Side-chain changes in a nanobody against a CheW-like domain-containing protein

The target was the CheW-like domain-containing protein of Pseudidiomarina donghaiensis.

Target sequence, possibly a single domain: MISVLPFHLAAQQYAVPLEHVLRVVPMLLPTQLPGAPANIAGVVSIHGQILPVIDLAHVFRLPELKVDLWTPMIWLSTSTRELLIPVSSVEEISQAV

Starting nanobody, numbered sequentially along the chain: QVQLVESGGGLVQAGGSLRLSCVVSGSVNINTAMGWYRQAPGKQRELVAAITYDDITYYVDSVKGRFTISKDNAKKTVYLQMNSLKPEDTADYFCNLHRFQPGRKDVWGQGTQVTVSS

Predicted structure:
């Protein structure tokens, strides 16, 4: 059993292992990055660190996510870097097999 | 339950300063963000500034460089330092706690009035 953070992209529910989740933060005003690949929605600065905002809905070929200042983003740590994922909503932490 | 209590409003001359405080009571989820909104007579409530747990801040353009949002986690208090005040800043100021979970409504304080005279 592992703890997961459930979330939605459009109508679909997904989950990410909690060990990779640093925090959920609001989207606020991410800076667009000129010339970035279509999968990169922009960047944000957190404590002087520039982090990519990944358009996961685009990666999964889902409908475009309608975002506002309060859209949640999941702040992830992978083996190679940290990144942020805008999502439609987040749920309560739960357990998975 | 979460409650928000604002204080620090009042009457001030243009060019003056005020510091608003918002004391949070109850349990606060780490995945929340807090902010200050304002509402002038006859206008819609607008977001003025916001701060996250990690001190990521947002300001509406009209207050950038004049207002500073901050927090003291030990005191469970969020502040709005308002400098170089203008008559256009006259409004009721409301503390807000934003909740990300579906079906959860934001928490609002009762507000504190700021009046800036010329």
């Amino acid at each position: 059993m592992i703890s997961v953070l459930p979330f939605h992209l459009a109508a679909q529910q997904y989950a990410v292992p909690l060990e990779h989740v640093l925090r959920v933060v609001p989207m606020l005003l991410p800076t667009q990055l000129p010339g970035a690949p279509a999968n990169i929605a922009g960047v944000v600065s957190i404590h002087g660190q520039i982090l990519p905002v990944i358009d996961l809905a685009h990666v999964f070929r889902l409908p475009e996510l309608k975002v506002d200042l309060w859209t949640p983003m999941i702040w992830l740590s992978t083996s190679t870097r940290e990144l942020l994922i805008p999502v439609s909503s987040v749920e309560e932490i739960s357990q998975a097999v | 339950q979460v409650q928000l209590v604002e204080s620090g409003g009042g009457l001030v001359q243009a060019g003056g300063s005020l510091r608003l405080s918002c004391v949070v009571s109850g349990s606060v989820n780490i995945n929340t963000a807090m902010g200050w909104y304002r509402q002038a007579p006859g206008k819609q409530r607008e977001l003025v500034a916001a701060i996250t747990y990690d001190d990521i801040t947002y300001y509406v353009d009209s207050v950038k460089g004049r207002f500073t949002i901050s927090k003291d986690n030990a005191k469970k208090t969020v502040y709005l330092q308002m400098n170089s005040l203008k008559p256009e800043d006259t409004a009721d100021y409301f503390c807000n706690l934003h909740r990300f979970q579906p079906g959860r409504k934001d928490v609002w304080g009762q507000g504190t009035q700021v009046t800036v005279s010329s």

All structures and binding effects described here were predicted by computer rather than measured.

The first design, I30E/Y58L, was predicted to lower affinity relative to the starting nanobody. Binder Ile30 had only grazed target Arg23, while binder Tyr58 had rested on target Leu28, Leu29 and Leu69. The variant could not be placed reliably on the target. A smaller side chain may have covered those leucines poorly, but this design did not separate its two changes.

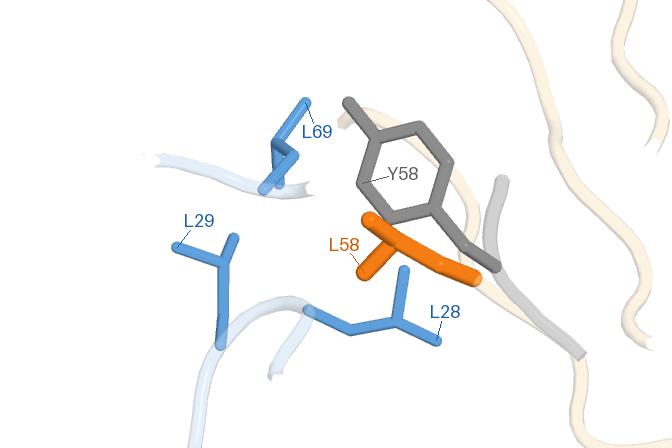
Y58L beside target Leu28, Leu29 and Leu69, with the old side chain gray, the new one orange and target residues blue. Only one of the repeated predictions is pictured each time, with dashes for its possible hydrogen bonds; the text counts only contacts that most of the models share.

With N31D, the complex was expected to form about as readily as with the starting nanobody, which was kept. Binder Asn31 had packed against target Val24 and hydrogen-bonded to its backbone, whereas aspartate merely brushed it. Binder Phe100 also lost Val24, while binder Ile56 gained target Leu28, possibly offsetting the losses.

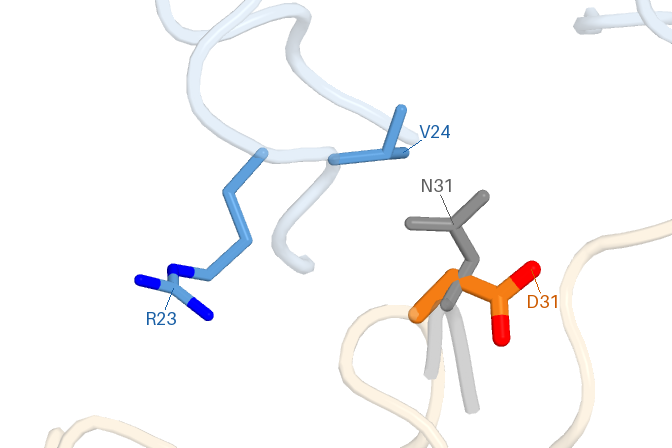
N31D near target Arg23 and Val24.

Relative to the starting nanobody, F100R seemed to strongly disfavor complex formation in the prediction. Binder Phe100, in CDR3, had lain against target Val24, Val25, Pro26 and Pro72. No dependable pose emerged with arginine, whose charge probably suited this nonpolar patch poorly.

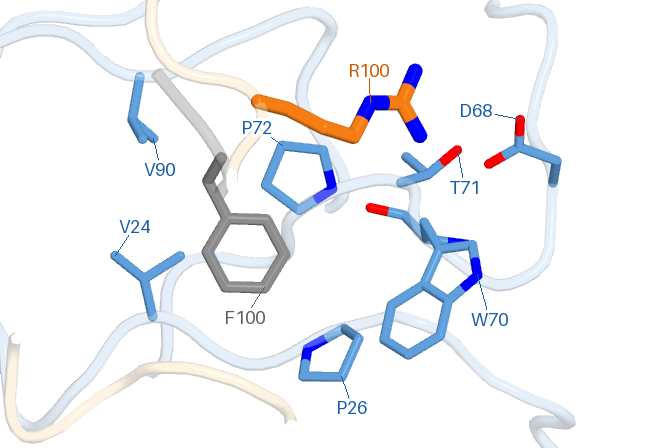
F100R overlaid on the earlier pose, with target residues including Val24, Pro26, Trp70 and Pro72.

Y58L/H98W left the modelled hold on the target much looser than at the start. It replaced both the binder's tyrosine on the target leucines and its His98, which had touched target Trp70. The binding geometry became uncertain, so lost packing at position 58 could not be distinguished from possible crowding at 98.

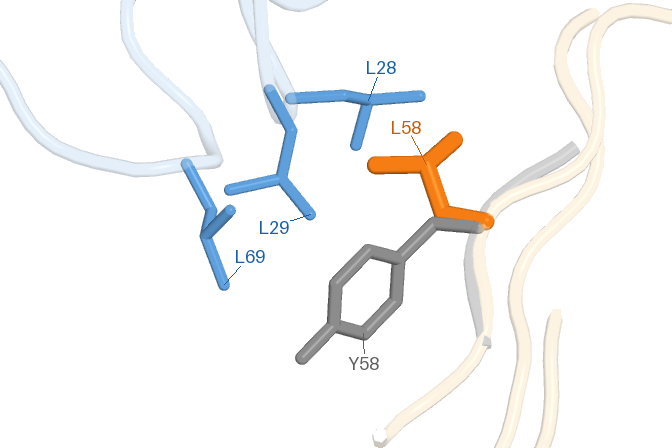
Y58L with target Leu28, Leu29 and Leu69.

Swapping in I56Y gave a far weaker predicted binder than the starting nanobody. Binder Ile56, in CDR2, had met target Ile46 in a simple aliphatic contact. The larger tyrosine may not have fitted there, although no reliable pose was available to confirm this.

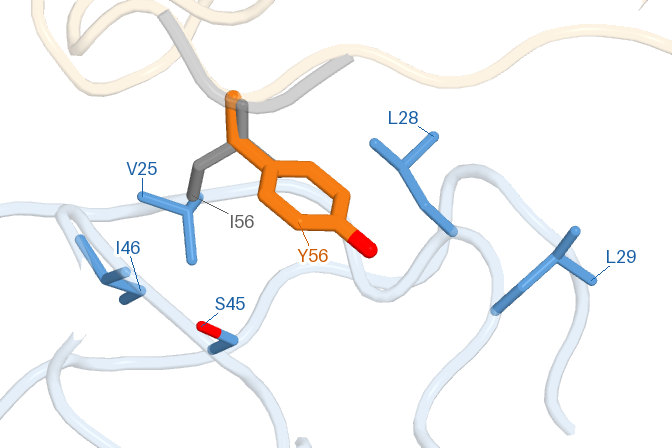
I56Y overlaid on the earlier pose, with target residues including Leu28, Ser45 and Ile46.

Design Y53F/D54H was predicted to lower affinity sharply from the start. Binder Tyr53 had leaned on target Arg23, and binder Asp54 had formed a salt bridge with that arginine and a backbone hydrogen bond to target His47. The variant had no convincing placement. Losing the negative charge was a plausible cause, though the tyrosine hydroxyl disappeared too.

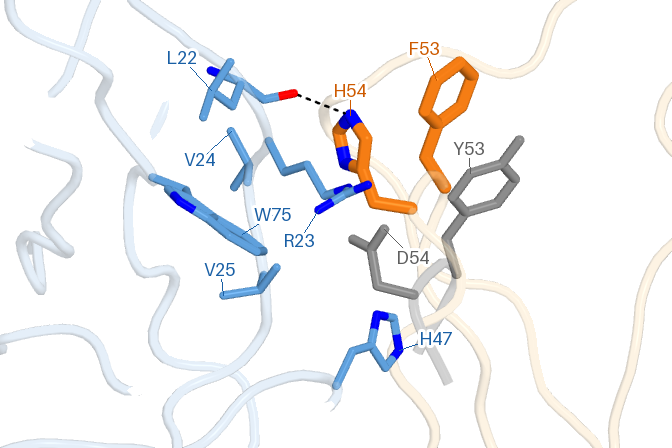
Y53F/D54H among target residues including Arg23, His47 and Trp75.

With I56M/Y58I, the modelled complex formed much less readily than the starting one. The binder's original residues had covered target Ile46 and the leucine patch. Both replacements were hydrophobic, yet no clear binding mode emerged, suggesting that shape mattered as well as nonpolar character.

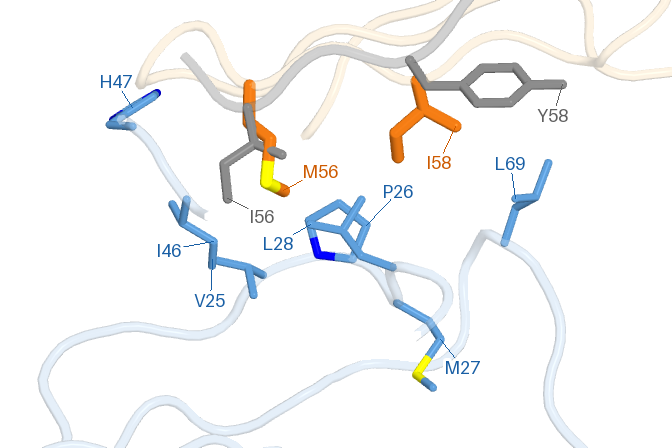
I56M/Y58I among target residues including Leu28, Ile46 and Leu69.

Y58I alone was computed to strongly disfavor complex formation relative to the starting nanobody, still the best design so far. Its pose was also unresolved, but this design showed that replacing binder Tyr58 was enough to do harm. A short, branched isoleucine probably could not span the target leucines as the broad ring had.

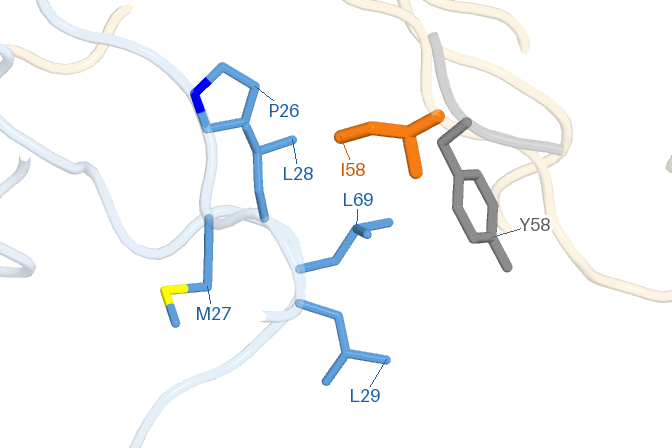
Y58I with target Pro26, Met27, Leu28, Leu29 and Leu69.

I30E/H98R made the predicted hold tighter than at the start, and both changes were carried forward. Binder Glu30, in CDR1, packed against target Arg23, bringing a complementary charge to a residue that isoleucine had hardly reached. Binder Arg98 kept the contact with target Trp70, where a cation could interact favorably with the ring. Elsewhere, binder Pro102 gained target Glu92, and the binder's framework Tyr37 lost its hydrogen bond to Trp70. Neither change was tested alone, so the credit belonged to the pair.

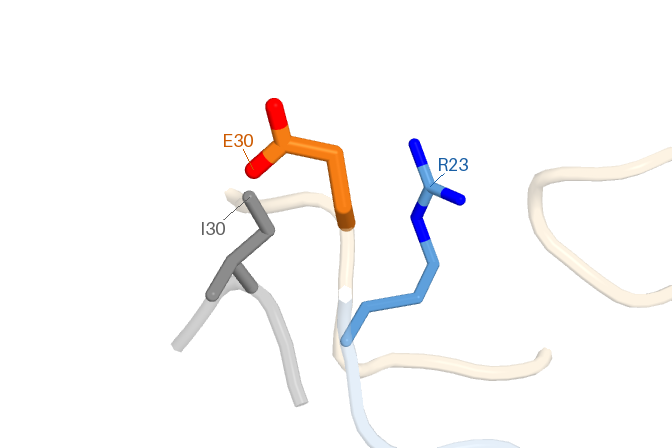
I30E beside target Arg23.

Adding D54Q produced a far weaker predicted binder than the best design so far. Binder Asp54 had sat among target Arg23, Ile46, His47 and Trp75, and with glutamine the nanobody found no trustworthy pose. Glutamine can form hydrogen bonds but is longer and uncharged, so this result, like the earlier one involving histidine, pointed to the salt bridge with Arg23.

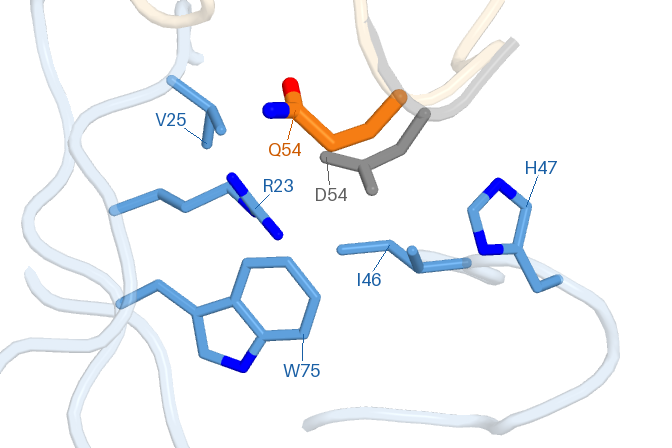
D54Q with target Arg23, Val25, Ile46, His47 and Trp75.

Design N31R was predicted to lower affinity greatly against the best design so far. Binder Asn31 had contacted target Arg23 and hydrogen-bonded to the backbone of target Val24. Arginine only skimmed target Leu5, Val24, Glu91 and Ile93, while binder Asp54 lost target Ile46 and binder Pro102 lost target Glu92. Long reach apparently could not replace a short, well-placed polar contact.

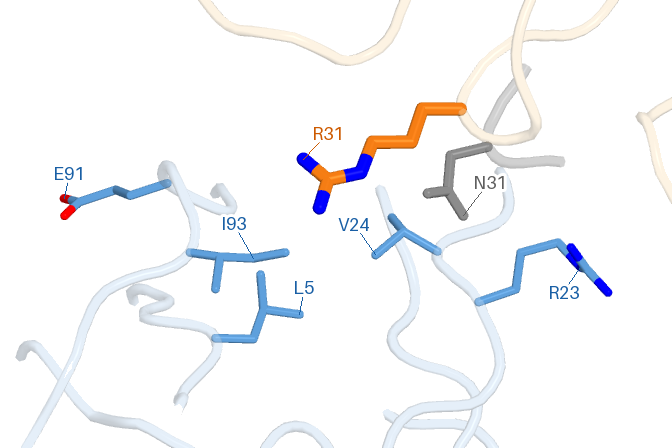
N31R with target Leu5, Arg23, Val24, Glu91 and Ile93.

With Q101F, the modelled complex formed more readily than with the best design so far, and the change joined I30E/H98R. Binder Gln101, in CDR3, had made no consistent contact, whereas phenylalanine settled against target Leu5, Val24, Val90 and Ile93. Covering this hydrophobic surface likely outweighed the contacts that binder Pro102 gave up with target Glu91 and Glu92.

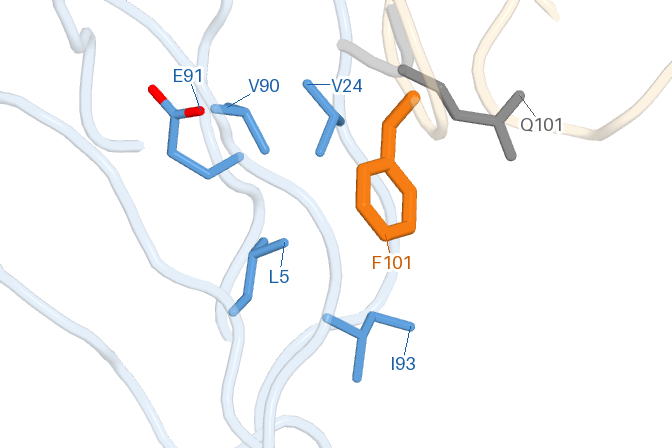
Q101F with target Leu5, Val24, Val90, Glu91 and Ile93.

Relative to I30E/H98R/Q101F, N31D was predicted to strongly disfavor complex formation. Binder Asp31 touched target Val25 but lacked asparagine's contact with target Arg23 and its bond to the Val24 backbone. Binder Phe100 and Pro102 gained packing, while binder Tyr53, Asp54 and Tyr58 each lost some. Aspartate's side chain cannot donate a hydrogen bond as an amide can, but the same change had been neutral earlier, so its cost seemed to depend on the surrounding residues.

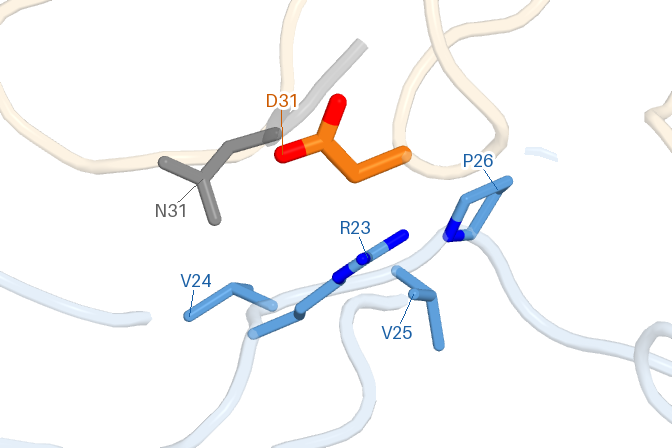
N31D with target Arg23, Val24, Val25 and Pro26.

T52N left the computed hold tighter than in the best design so far, and it was kept. Binder Thr52, in CDR2, had simply rested on target Pro26. Asparagine hydrogen-bonded to that residue's backbone and packed against target Met27. Binder Ala33 and Ala50 also reached Met27, and Ala33 gained target Trp70. The new bond may have seated the nanobody better along this loop, despite contacts lost by binder Tyr53, Asp54 and Ile56.

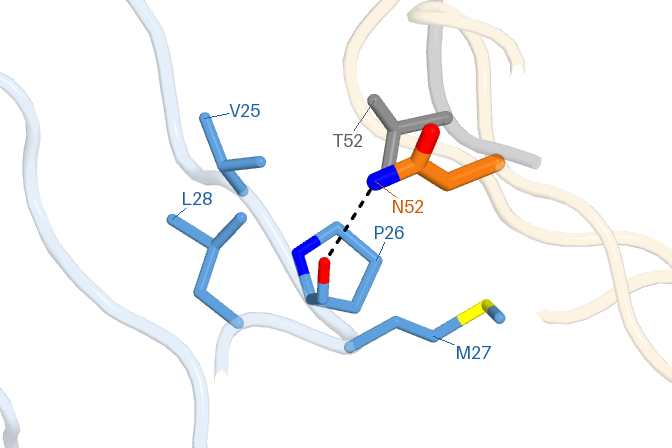
T52N with target Val25, Pro26, Met27 and Leu28.

With F100L swapped in, the nanobody was expected to bind much like the best design so far, and the change was not retained. Binder Leu100 kept target Pro26 and Pro72 and traded target Trp70 for Val24. Set beside the arginine result, this suggested that the position needed hydrophobic bulk but not necessarily a ring.

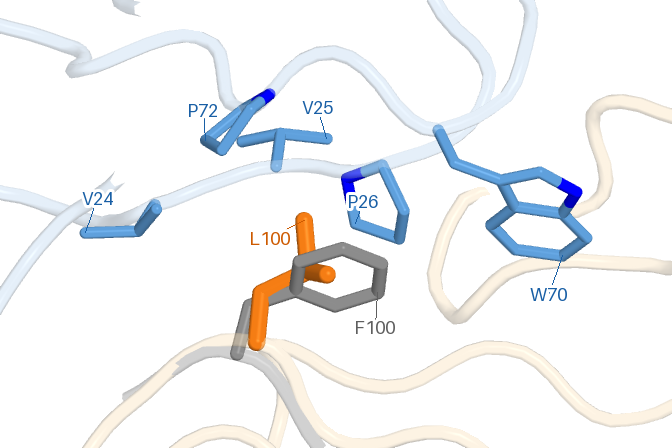
F100L with target Val24, Val25, Pro26, Trp70 and Pro72.

Design Y58K/G103L was predicted to lower affinity steeply against the best design so far. Binder Lys58 still contacted target Leu69, and binder Leu103 packed against target Glu92, which glycine had scarcely touched. The contacts alone did not explain the drop. A charge beside a leucine, a nonpolar group beside a glutamate, or the loss of glycine's flexibility could each have contributed.

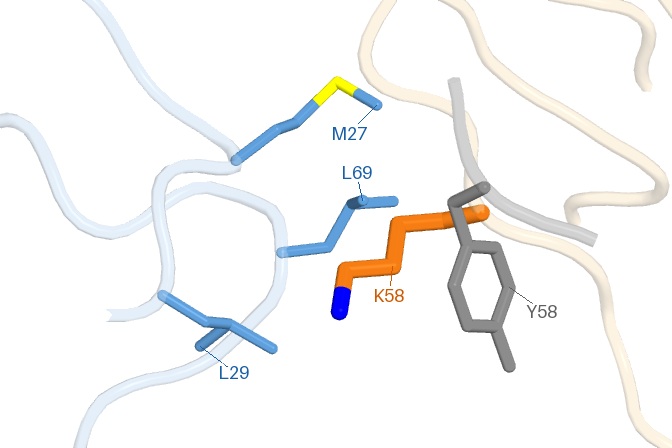
Y58K with target Met27, Leu29 and Leu69.

The best design overall was I30E/T52N/H98R/Q101F, with a confidently modelled interface and far better predicted binding than the starting nanobody.

Final sequence: QVQLVESGGGLVQAGGSLRLSCVVSGSVNENTAMGWYRQAPGKQRELVAAINYDDITYYVDSVKGRFTISKDNAKKTVYLQMNSLKPEDTADYFCNLRRFFPGRKDVWGQGTQVTVSS

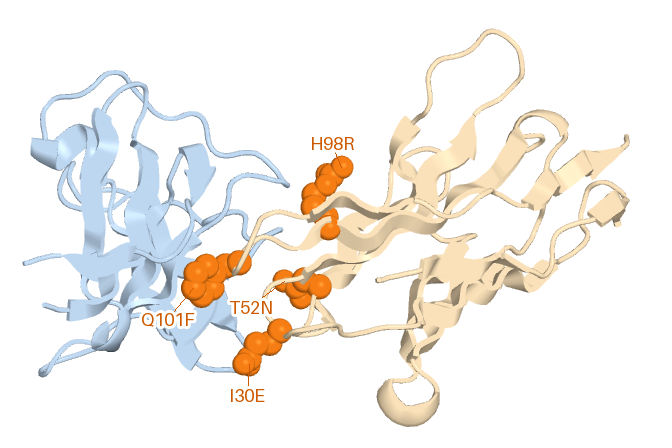
The whole final complex, with the target pale blue, the binder pale orange and side chains that differ from the start as orange spheres.

Taken together, the predictions favored acidic binder residues around target Arg23, which formed salt bridges with both Glu30 and Asp54 in the final model. They favored short amides at binder positions 31 and 52, bonded to the target backbone at Val24 and Pro26. For nonpolar packing, the preferred binder residues were Tyr58 against target Leu69, phenylalanine or leucine at 100 against target Pro26 and Pro72, and Phe101 over target Leu5, Val24, Val90 and Ile93. Target Trp70 was met by binder Ala33, Leu47, Ala50, Phe100 and Arg98, although Arg98 and Glu30 were supported only as a pair. In the binder, the predictions argued against removing the charge at 54, introducing charge at 31 or 100, placing tyrosine at 56, or giving up the ring at 58.